Side-chain substitutions in a minibinder against PncC

The target is the nicotinamide-nucleotide amidohydrolase PncC from Flavobacteriales, or possibly one domain of it: MNSIELQKKLLEYISKSLMSTDETISIVESVTSGCLQLAFSQMPNASLFYKGGMTAYTILEKVRLLNVDREEAEECNCVSENITEVMALNVAKLFESDWSIATTGYCLPIRNSEYKIFAYFSFAYKGEVILTKKLELHPKTQALNAQLYYTEFILGCFKSEINKMLILK

The starting design is an 81-residue minibinder: SDKEEAKELLDEADDEALREIIREAKEAAGIEDDEDEEDEDFDFGYSPDDEEDVFYVFSGGYMFQMEASDLLRIVKRVLNR

In silico complex, binder last:
């Protein structure tokens, strides 16, 4: 009950913050498969700041569309700090947005993840990466829950980073 | 660190112990248990990149922080460590 209200307040806060500076945002996701895009589309007045987003699912599409380094992507299955940062920088260029969020990771404990569930995410602002972090979840977390927890954590961190930028301006 | 020790113990805990640890952690944070007692969802997260020694607990679309030392104390009590 209170959790639903808290989610709405988080979405409202981000909306107001972006509108207060007349700034825009774009999204690129892999592991979260549209959950971040959905969250932004549900924010009040989203059309004023949400430029759009994409889900870049495969290595080849990340290389082709986001200029991710092919060799690094093949070595780490596209899950690294640097790949996430490149995705953030390049999705912002594609959509010509001020902000961007990128994420890649795992929602299942598979051999490539060493049987762990984790994701990297990165925020870019005006051509610079301002935050890159990793969230690791308990390996028994259900896959859909993992996607939702990543989304909630990323949005909470984004609120914090917007606040820091508002103070610095 | 307390975060690393707690993580290791959580990774090794069986399902019954994990459920009890989650219940006690939510109780310590003042979060009401869902009467629909879900079962097998394990709601812990952590970031190795945090400077703070904390864990994150996810409950019904809500996320809160918990000091790793507090969580470690709960984990050790449940596991008799």
């Amino acid at each position: 009950m209170n959790s639903i209200e808290l989610q709405k307040k988080l979405l409202e806060y981000i909306s107001k913050s972006l509108m207060s500076t007349d700034e825009t945002i774009s999204i690129v996701e892999s592991v979260t498969s549209g959950c971040l895009q959905l969250a932004f589309s549900q924010m009040p007045n989203a059309s004023l700041f949400y430029k759009g987003g994409m889900t870049a699912y495969t290595i080849l599409e990340k290389v082709r569309l986001l200029n991710v380094d092919r060799e690094e992507a093949e070595e780490c299955n596209c899950v690294s700090e640097n790949i996430t940062e490149v995705m953030a920088l390049n999705v912002a260029k594609l959509f010509e947005s001020d902000w961007s969020i990128a994420t890649t990771g795992y929602c299942l404990p598979i051999r490539n993840s060493e049987y762990k569930i984790f994701a990297y995410f990165s925020f870019a602002y005006k051509g610079e990466v301002i935050l890159t972090k990793k969230l690791e979840l308990h390996p028994k977390t259900q896959a859909l829950n993992a996607q939702l927890y990543y989304t909630e954590f990323i949005l909470g961190c984004f609120k914090s980073e917007i606040n820091k930028m508002l103070i610095l301006k | 660190s307390d975060k690393e020790e707690a993580k290791e113990l959580l990774d090794e805990a069986d399902d019954e112990a994990l459920r009890e640890i989650i219940r006690e952690a939510k109780e310590a944070a003042g979060i009401e248990d869902d009467e629909d007692e879900e079962d097998e969802d394990f709601d812990f997260g952590y970031s190795p990149d945090d400077e703070e020694d904390v864990f994150y607990v996810f409950s019904g679309g809500y996320m809160f922080q918990m000091e790793a030392s507090d969580l470690l104390r709960i984990v050790k009590r449940v596991l008799n460590r």

The site on the target centers on a strand running from Lys133 to Leu137 and the loop that follows, His138 to Thr141. Beside them, a helix presents Asn145, Tyr149, Glu152 and Phe153. The binder pairs its first strand with this target segment, sets its helices against the loop, and covers the target helix with its sheet. All structures and effects described here come from computation, and none was measured. Each step is compared with the parent sequence, meaning the best design up to that point.

The first step combines Glu40Lys, Asp43Glu and Tyr62Phe in the binder. Glu40 grazes target Lys140, Asp43 hydrogen-bonds to target Tyr149, and Tyr62 rests on target Leu6. Predicted affinity is lower. Lys40 finds no stable partner, Glu43 lies against Thr141 and Tyr149 with its hydrogen bond moved to Thr141, and Phe62 stays on Leu6. The loss cannot be assigned to any one substitution.

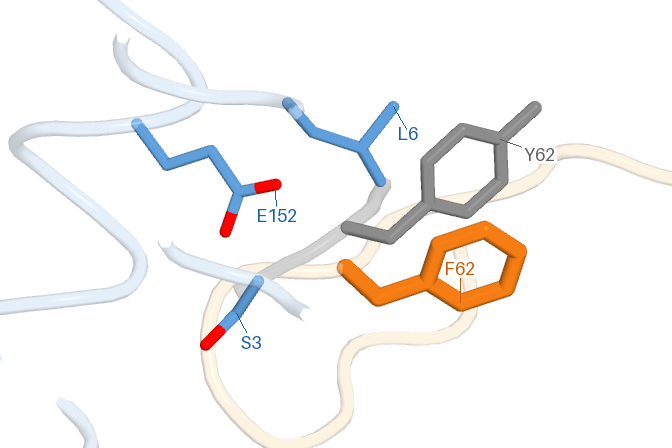
Tyr62Phe near target Ser3, Leu6 and Glu152, with the old side chain in gray, the new one in orange and target residues in blue. Here and below, any dashes link polar atoms that lie close in one sampled model; a bond that most other predictions lack is treated as absent in the text.

Phe58Met changes a residue of the binder's second strand that packs against target Leu137 and Tyr149. It is predicted to be strongly deleterious, and the model no longer places the binder reliably. Methionine is also hydrophobic, so the patch probably needs the broad, rigid face of a ring.

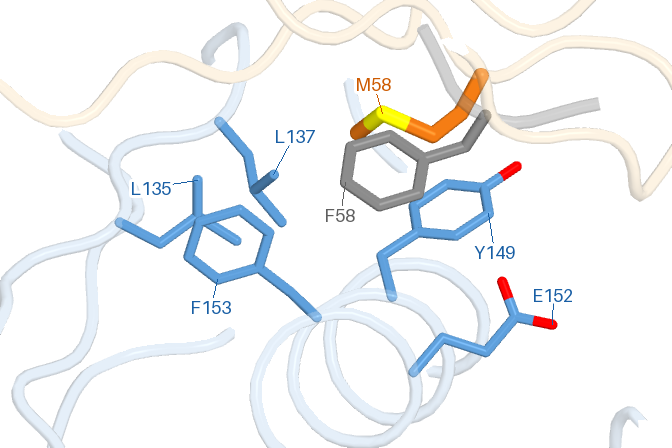
Phe58Met among target Leu135, Leu137, Tyr149 and Phe153.

Glu40Asp shortens the binder loop residue that brushes target Lys140. The model makes this variant less likely to bind. Asp40 has no lasting contact, and nearby binder Phe42 loses its hold on target His138 and Thr141. The charge is unchanged, so an effect on loop shape is plausible.

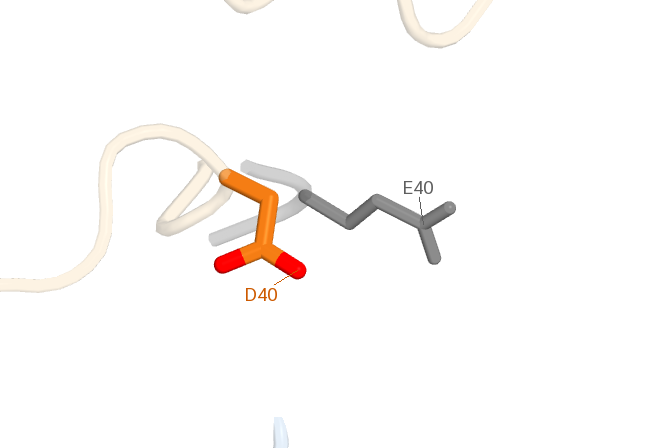
Glu40Asp, with no target residue close enough to be drawn.

Asp43Glu, now alone, lengthens the side chain that hydrogen-bonds to target Tyr149. This is predicted to impair binding. Glu43 again bonds to Thr141 and packs on both residues. Although contacts appear elsewhere, binder Phe42 disengages from the target loop, suggesting that the longer side chain is accommodated at its neighbor's expense.

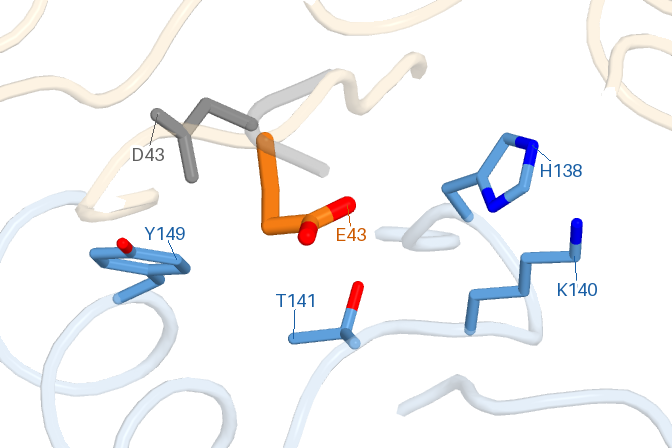
Asp43Glu beside target His138, Lys140, Thr141 and Tyr149.

The next step joins Asp43Glu and Tyr62Phe with Asp50Tyr. The original residues contact target Tyr149, Leu6 and, through a salt bridge, Lys133, respectively. Predicted affinity is far lower, with no dependable binding pose. Losing the salt bridge may add to the cost of Glu43, but Asp50Tyr is not tested alone.

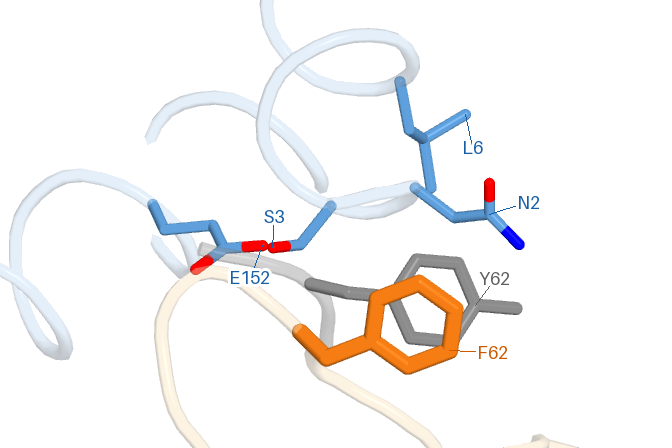
Tyr62Phe near target Asn2, Ser3, Leu6 and Glu152.

Leu18Tyr alters a residue in the binder's second helix that leans on target His138. The substitution is predicted to be beneficial. Tyr18 reaches both His138 and Lys140, probably because a large ring can cover the histidine and the hydrocarbon stem of the lysine together. Binder Phe42 gives up its contacts with this loop, while Leu10, Asp43 and Phe58 gain packing on target His138, Thr141 and Leu135, respectively. Tyr18 enters the parent sequence.

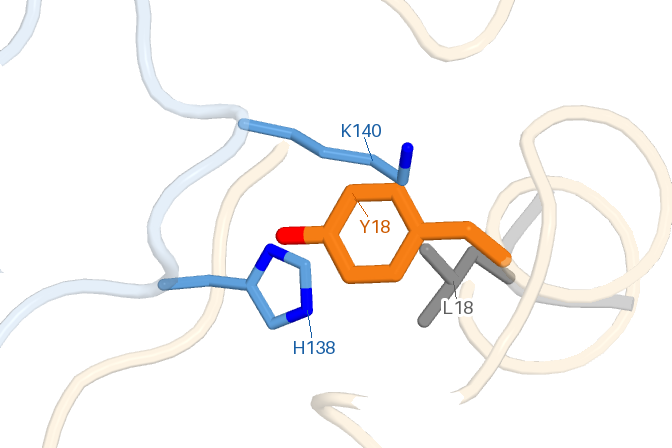
Leu18Tyr with target His138 and Lys140.

Asp43Ser, Gly45Ile and Pro48Ser are introduced together. In the parent, Asp43 bonds to target Thr141 and Tyr149, Gly45 lies lightly against the target strand, and Pro48 packs on target Lys134. The combination is predicted to be deleterious. The binder shifts, none of the new residues makes a firm contact, and the salt bridge from binder Asp15 to target Lys140 breaks. A branched side chain may crowd the paired strands at position 45, though the effects cannot be separated.

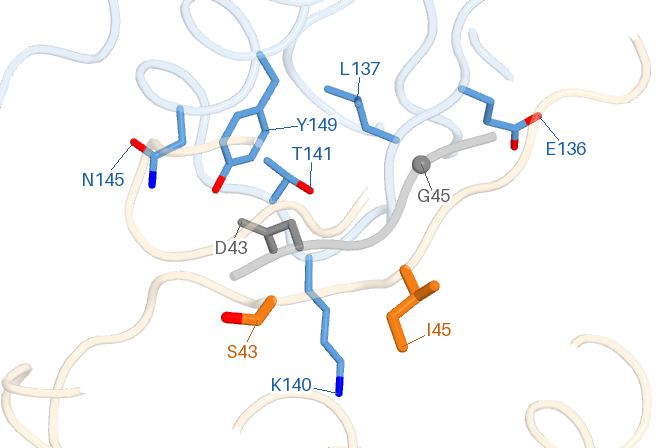
Asp43Ser and Gly45Ile near target Glu136, Leu137, Thr141 and Tyr149.

Gly61Ser adds a small side chain to a binder loop that skims target Ser3, Leu6 and Glu152. The predicted effect is neutral, and the parent is kept. Ser61 only grazes Ser3, so this edge of the interface seems to offer it little.

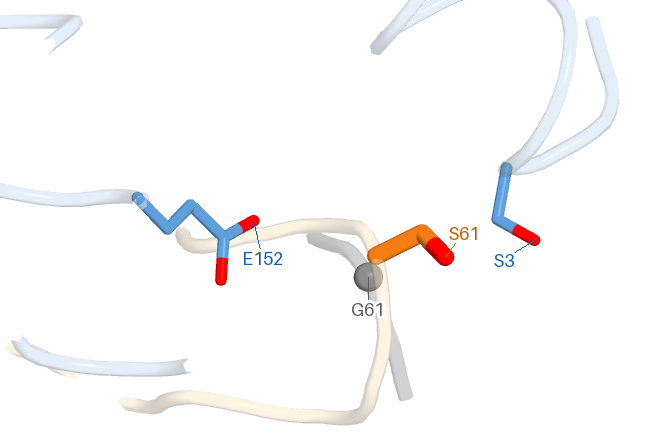
Gly61Ser near target Ser3 and Glu152.

Phe44Trp enlarges a binder strand residue whose backbone hydrogen-bonds to that of target His138. Binding is predicted to weaken. Trp44 keeps the bond and adds packing on His138, but binder Leu10 loses that histidine and Tyr18 loses target Lys140. The indole probably displaces side chains that already cover the loop well.

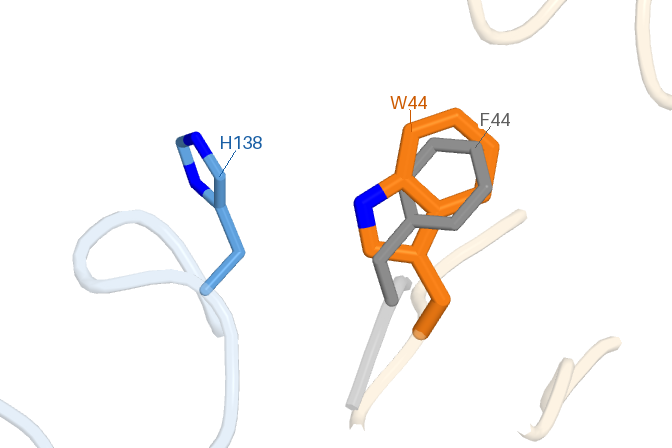
Phe44Trp beside target His138.

Asp43Ser is then tried alone, removing the carboxylate that bonds to target Thr141 and Tyr149. Predicted affinity is about the same, so the parent stands. Ser43 retains the Thr141 bond and packs on both residues. Given the result with glutamate, short length appears to matter more here than charge.

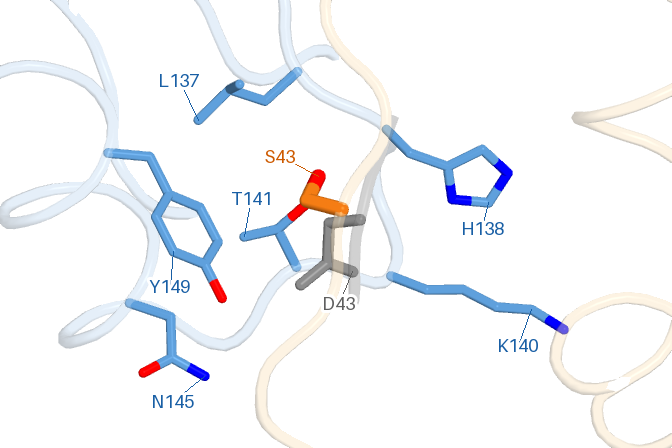
Asp43Ser among target Thr141, Asn145 and Tyr149.

Another step combines Leu10Gln, Asp49Trp and Phe58Leu. Leu10 contacts target His138, Asp49 touches target Lys133 and bonds to the Lys134 backbone, and Phe58 now spans target Leu135, Leu137, Tyr149 and Phe153. By the model, the variant is much less likely to bind, and its position is uncertain. Removing the ring at 58 could be enough, as with methionine, but the other substitutions may contribute.

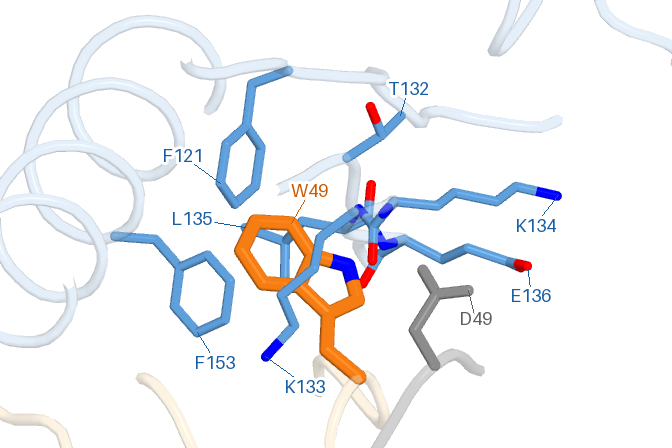
Asp49Trp, laid onto the parent's pose, near target Lys133, Lys134 and Leu135.

Tyr18His puts a smaller ring in place of the one covering target His138 and Lys140. Predicted affinity falls. His18 touches only His138, as leucine did, which supports the idea that reaching both residues is what favors tyrosine.

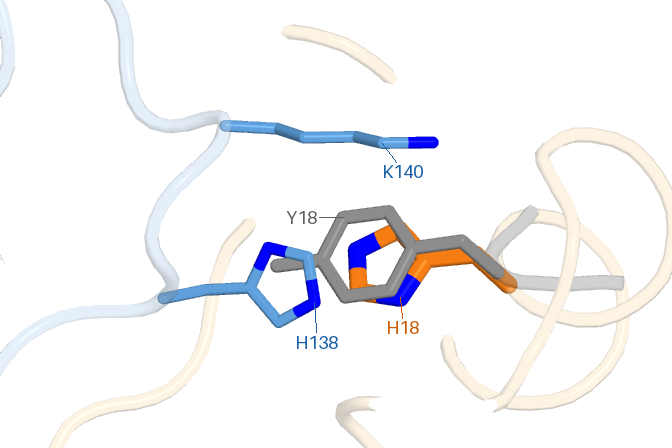
Tyr18His with target His138 and Lys140.

Asp11Thr changes a residue of the binder's first helix that lies at the fringe of target His138 and Pro139. It is predicted to be neutral and is not retained. Thr11 barely reaches His138. Binder Ala13 gains a backbone bond to target Lys140 while Leu10 and Tyr18 lose some packing, changes that may offset each other.

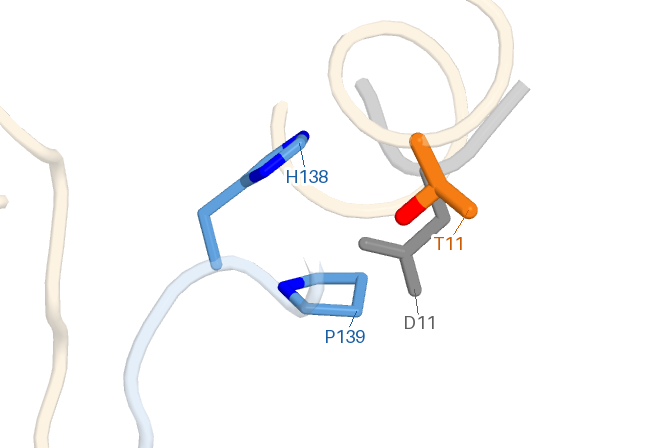
Asp11Thr near target His138 and Pro139.

Asp11Tyr, Asp43Ser and Ser47Ile come next as a group. Asp11 is marginal to the target loop, Asp43 bonds to target Thr141 and Tyr149, and Ser47 bonds to the backbone of target Lys134. Together they are predicted to improve binding. Tyr11 bonds to Glu136 and packs on His138 and Pro139, Ser43 keeps the Thr141 bond, and Ile47 packs on Lys133 and Phe153. Binder Asp49 and Asp50 lose their contacts with the two target lysines, so even the Lys133 salt bridge is dispensable here. Added nonpolar contact may explain the gain, but no single substitution can be credited. All three pass into the parent sequence.

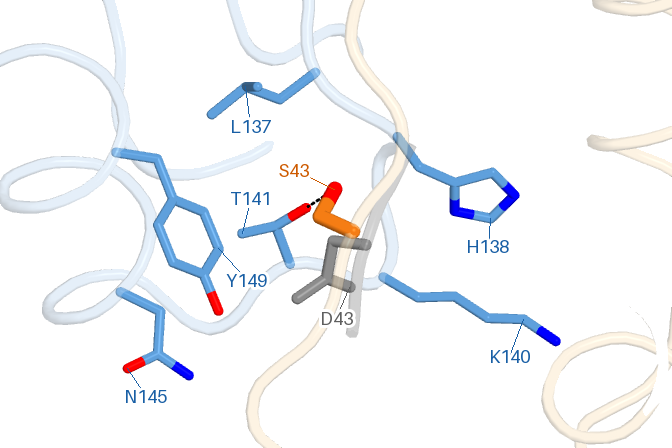
Asp43Ser near target Leu137, Thr141, Asn145 and Tyr149.

Tyr56Lys replaces a ring on the binder's second strand that rests on target Phe153. The model predicts little change, and the parent remains. Lys56 still packs on Phe153, presumably through its methylene groups, although some hydrogen bonds disappear elsewhere. Unlike position 58, this one tolerates a flexible chain.

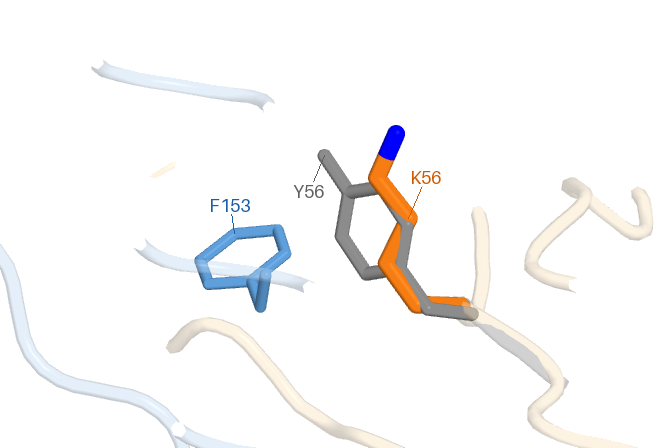
Tyr56Lys against target Phe153.

Tyr11Thr removes the binder ring that contacts target Glu136, His138 and Pro139. The substitution is predicted to be neutral, and Tyr11 stays. Thr11 merely brushes His138. The contacts do not explain this tolerance, which cautions against crediting Tyr11 with the earlier gain.

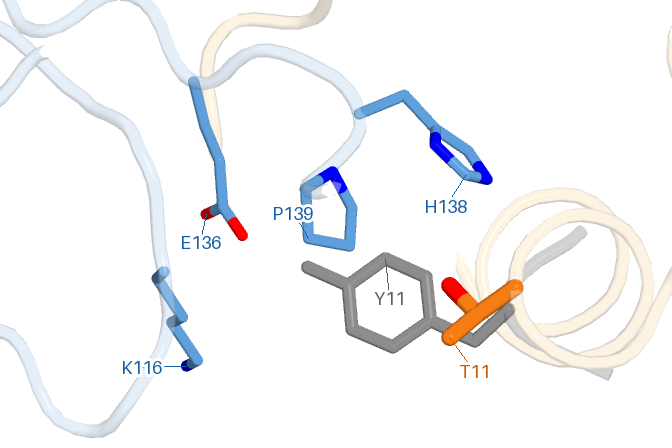
Tyr11Thr near target Lys116, Glu136, His138 and Pro139.

Asp41Pro changes the loop residue just before the binder's first strand, which hydrogen-bonds to target Asn145 and, through its backbone, to target Tyr149. Predicted affinity is higher. Pro41 packs on Asn145 and preserves the backbone bond. Proline restricts backbone rotation, so it may hold the loop in a shape suited to binding. It is carried forward.

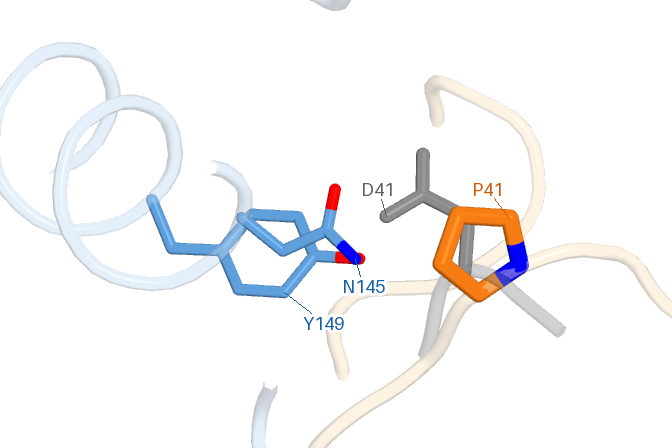
Asp41Pro beside target Asn145 and Tyr149.

Phe44Asp, Ile47Met and Phe58Leu are made together. Phe44 pairs with the backbone of target His138, Ile47 packs on target Phe153, and Phe58 covers target Leu137, Tyr149 and Phe153. The set is predicted to impair binding severely, leaving no trustworthy pose. The substitutions are confounded, but the result matches every other variant lacking Phe58.

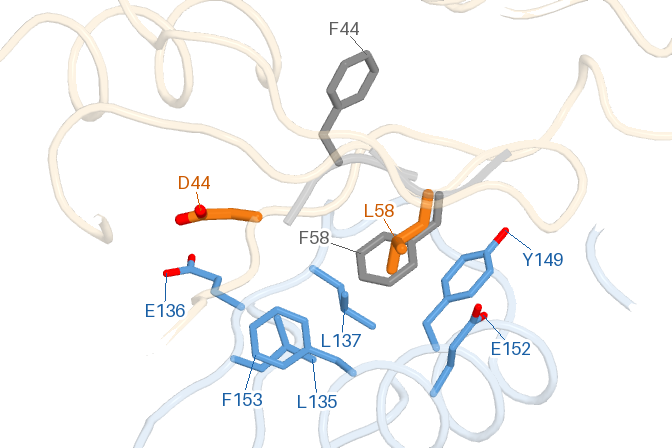
Phe58Leu and Phe44Asp near target Leu135, Leu137, Tyr149 and Phe153.

The best design carries Asp11Tyr, Leu18Tyr, Asp41Pro, Asp43Ser and Ser47Ile. Its interface is modelled with confidence, and its predicted binding is far better than that of the starting design: SDKEEAKELLYEADDEAYREIIREAKEAAGIEDDEDEEDEPFSFGYIPDDEEDVFYVFSGGYMFQMEASDLLRIVKRVLNR

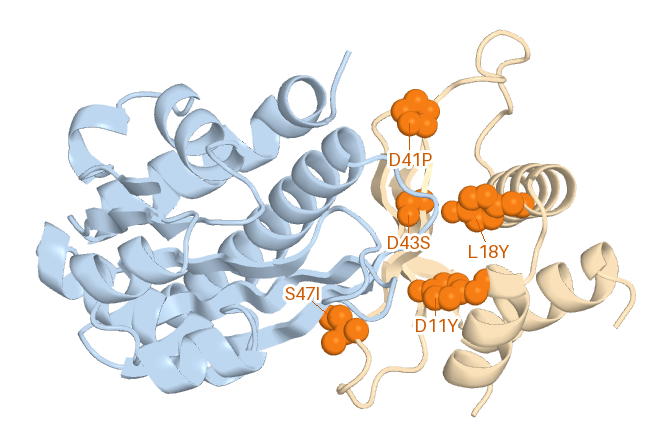
The final complex, with the target in pale blue, the binder in pale orange and side chains that differ from the start as orange spheres.

For this target, the predictions favor a binder strand whose residues 44 and 46 pair with the backbone of target His138 and Glu136, backed by phenylalanine at 58 on the patch formed by target Leu137, Tyr149 and Phe153. They favor tyrosine at 18 across target His138 and Lys140, proline at 41 against target Asn145, and a short polar residue at 43 between target Thr141 and Tyr149. The best model also keeps the salt bridge from binder Asp15 to target Lys140 and places Ile47 on target Phe153, though neither is tested alone. Binder positions 11, 56 and 61 tolerate the alternatives tried. The predictions argue against removing the ring at 58, shrinking the one at 18, enlarging 44 to tryptophan, lengthening 43 to glutamate, or shortening Glu40 to aspartate.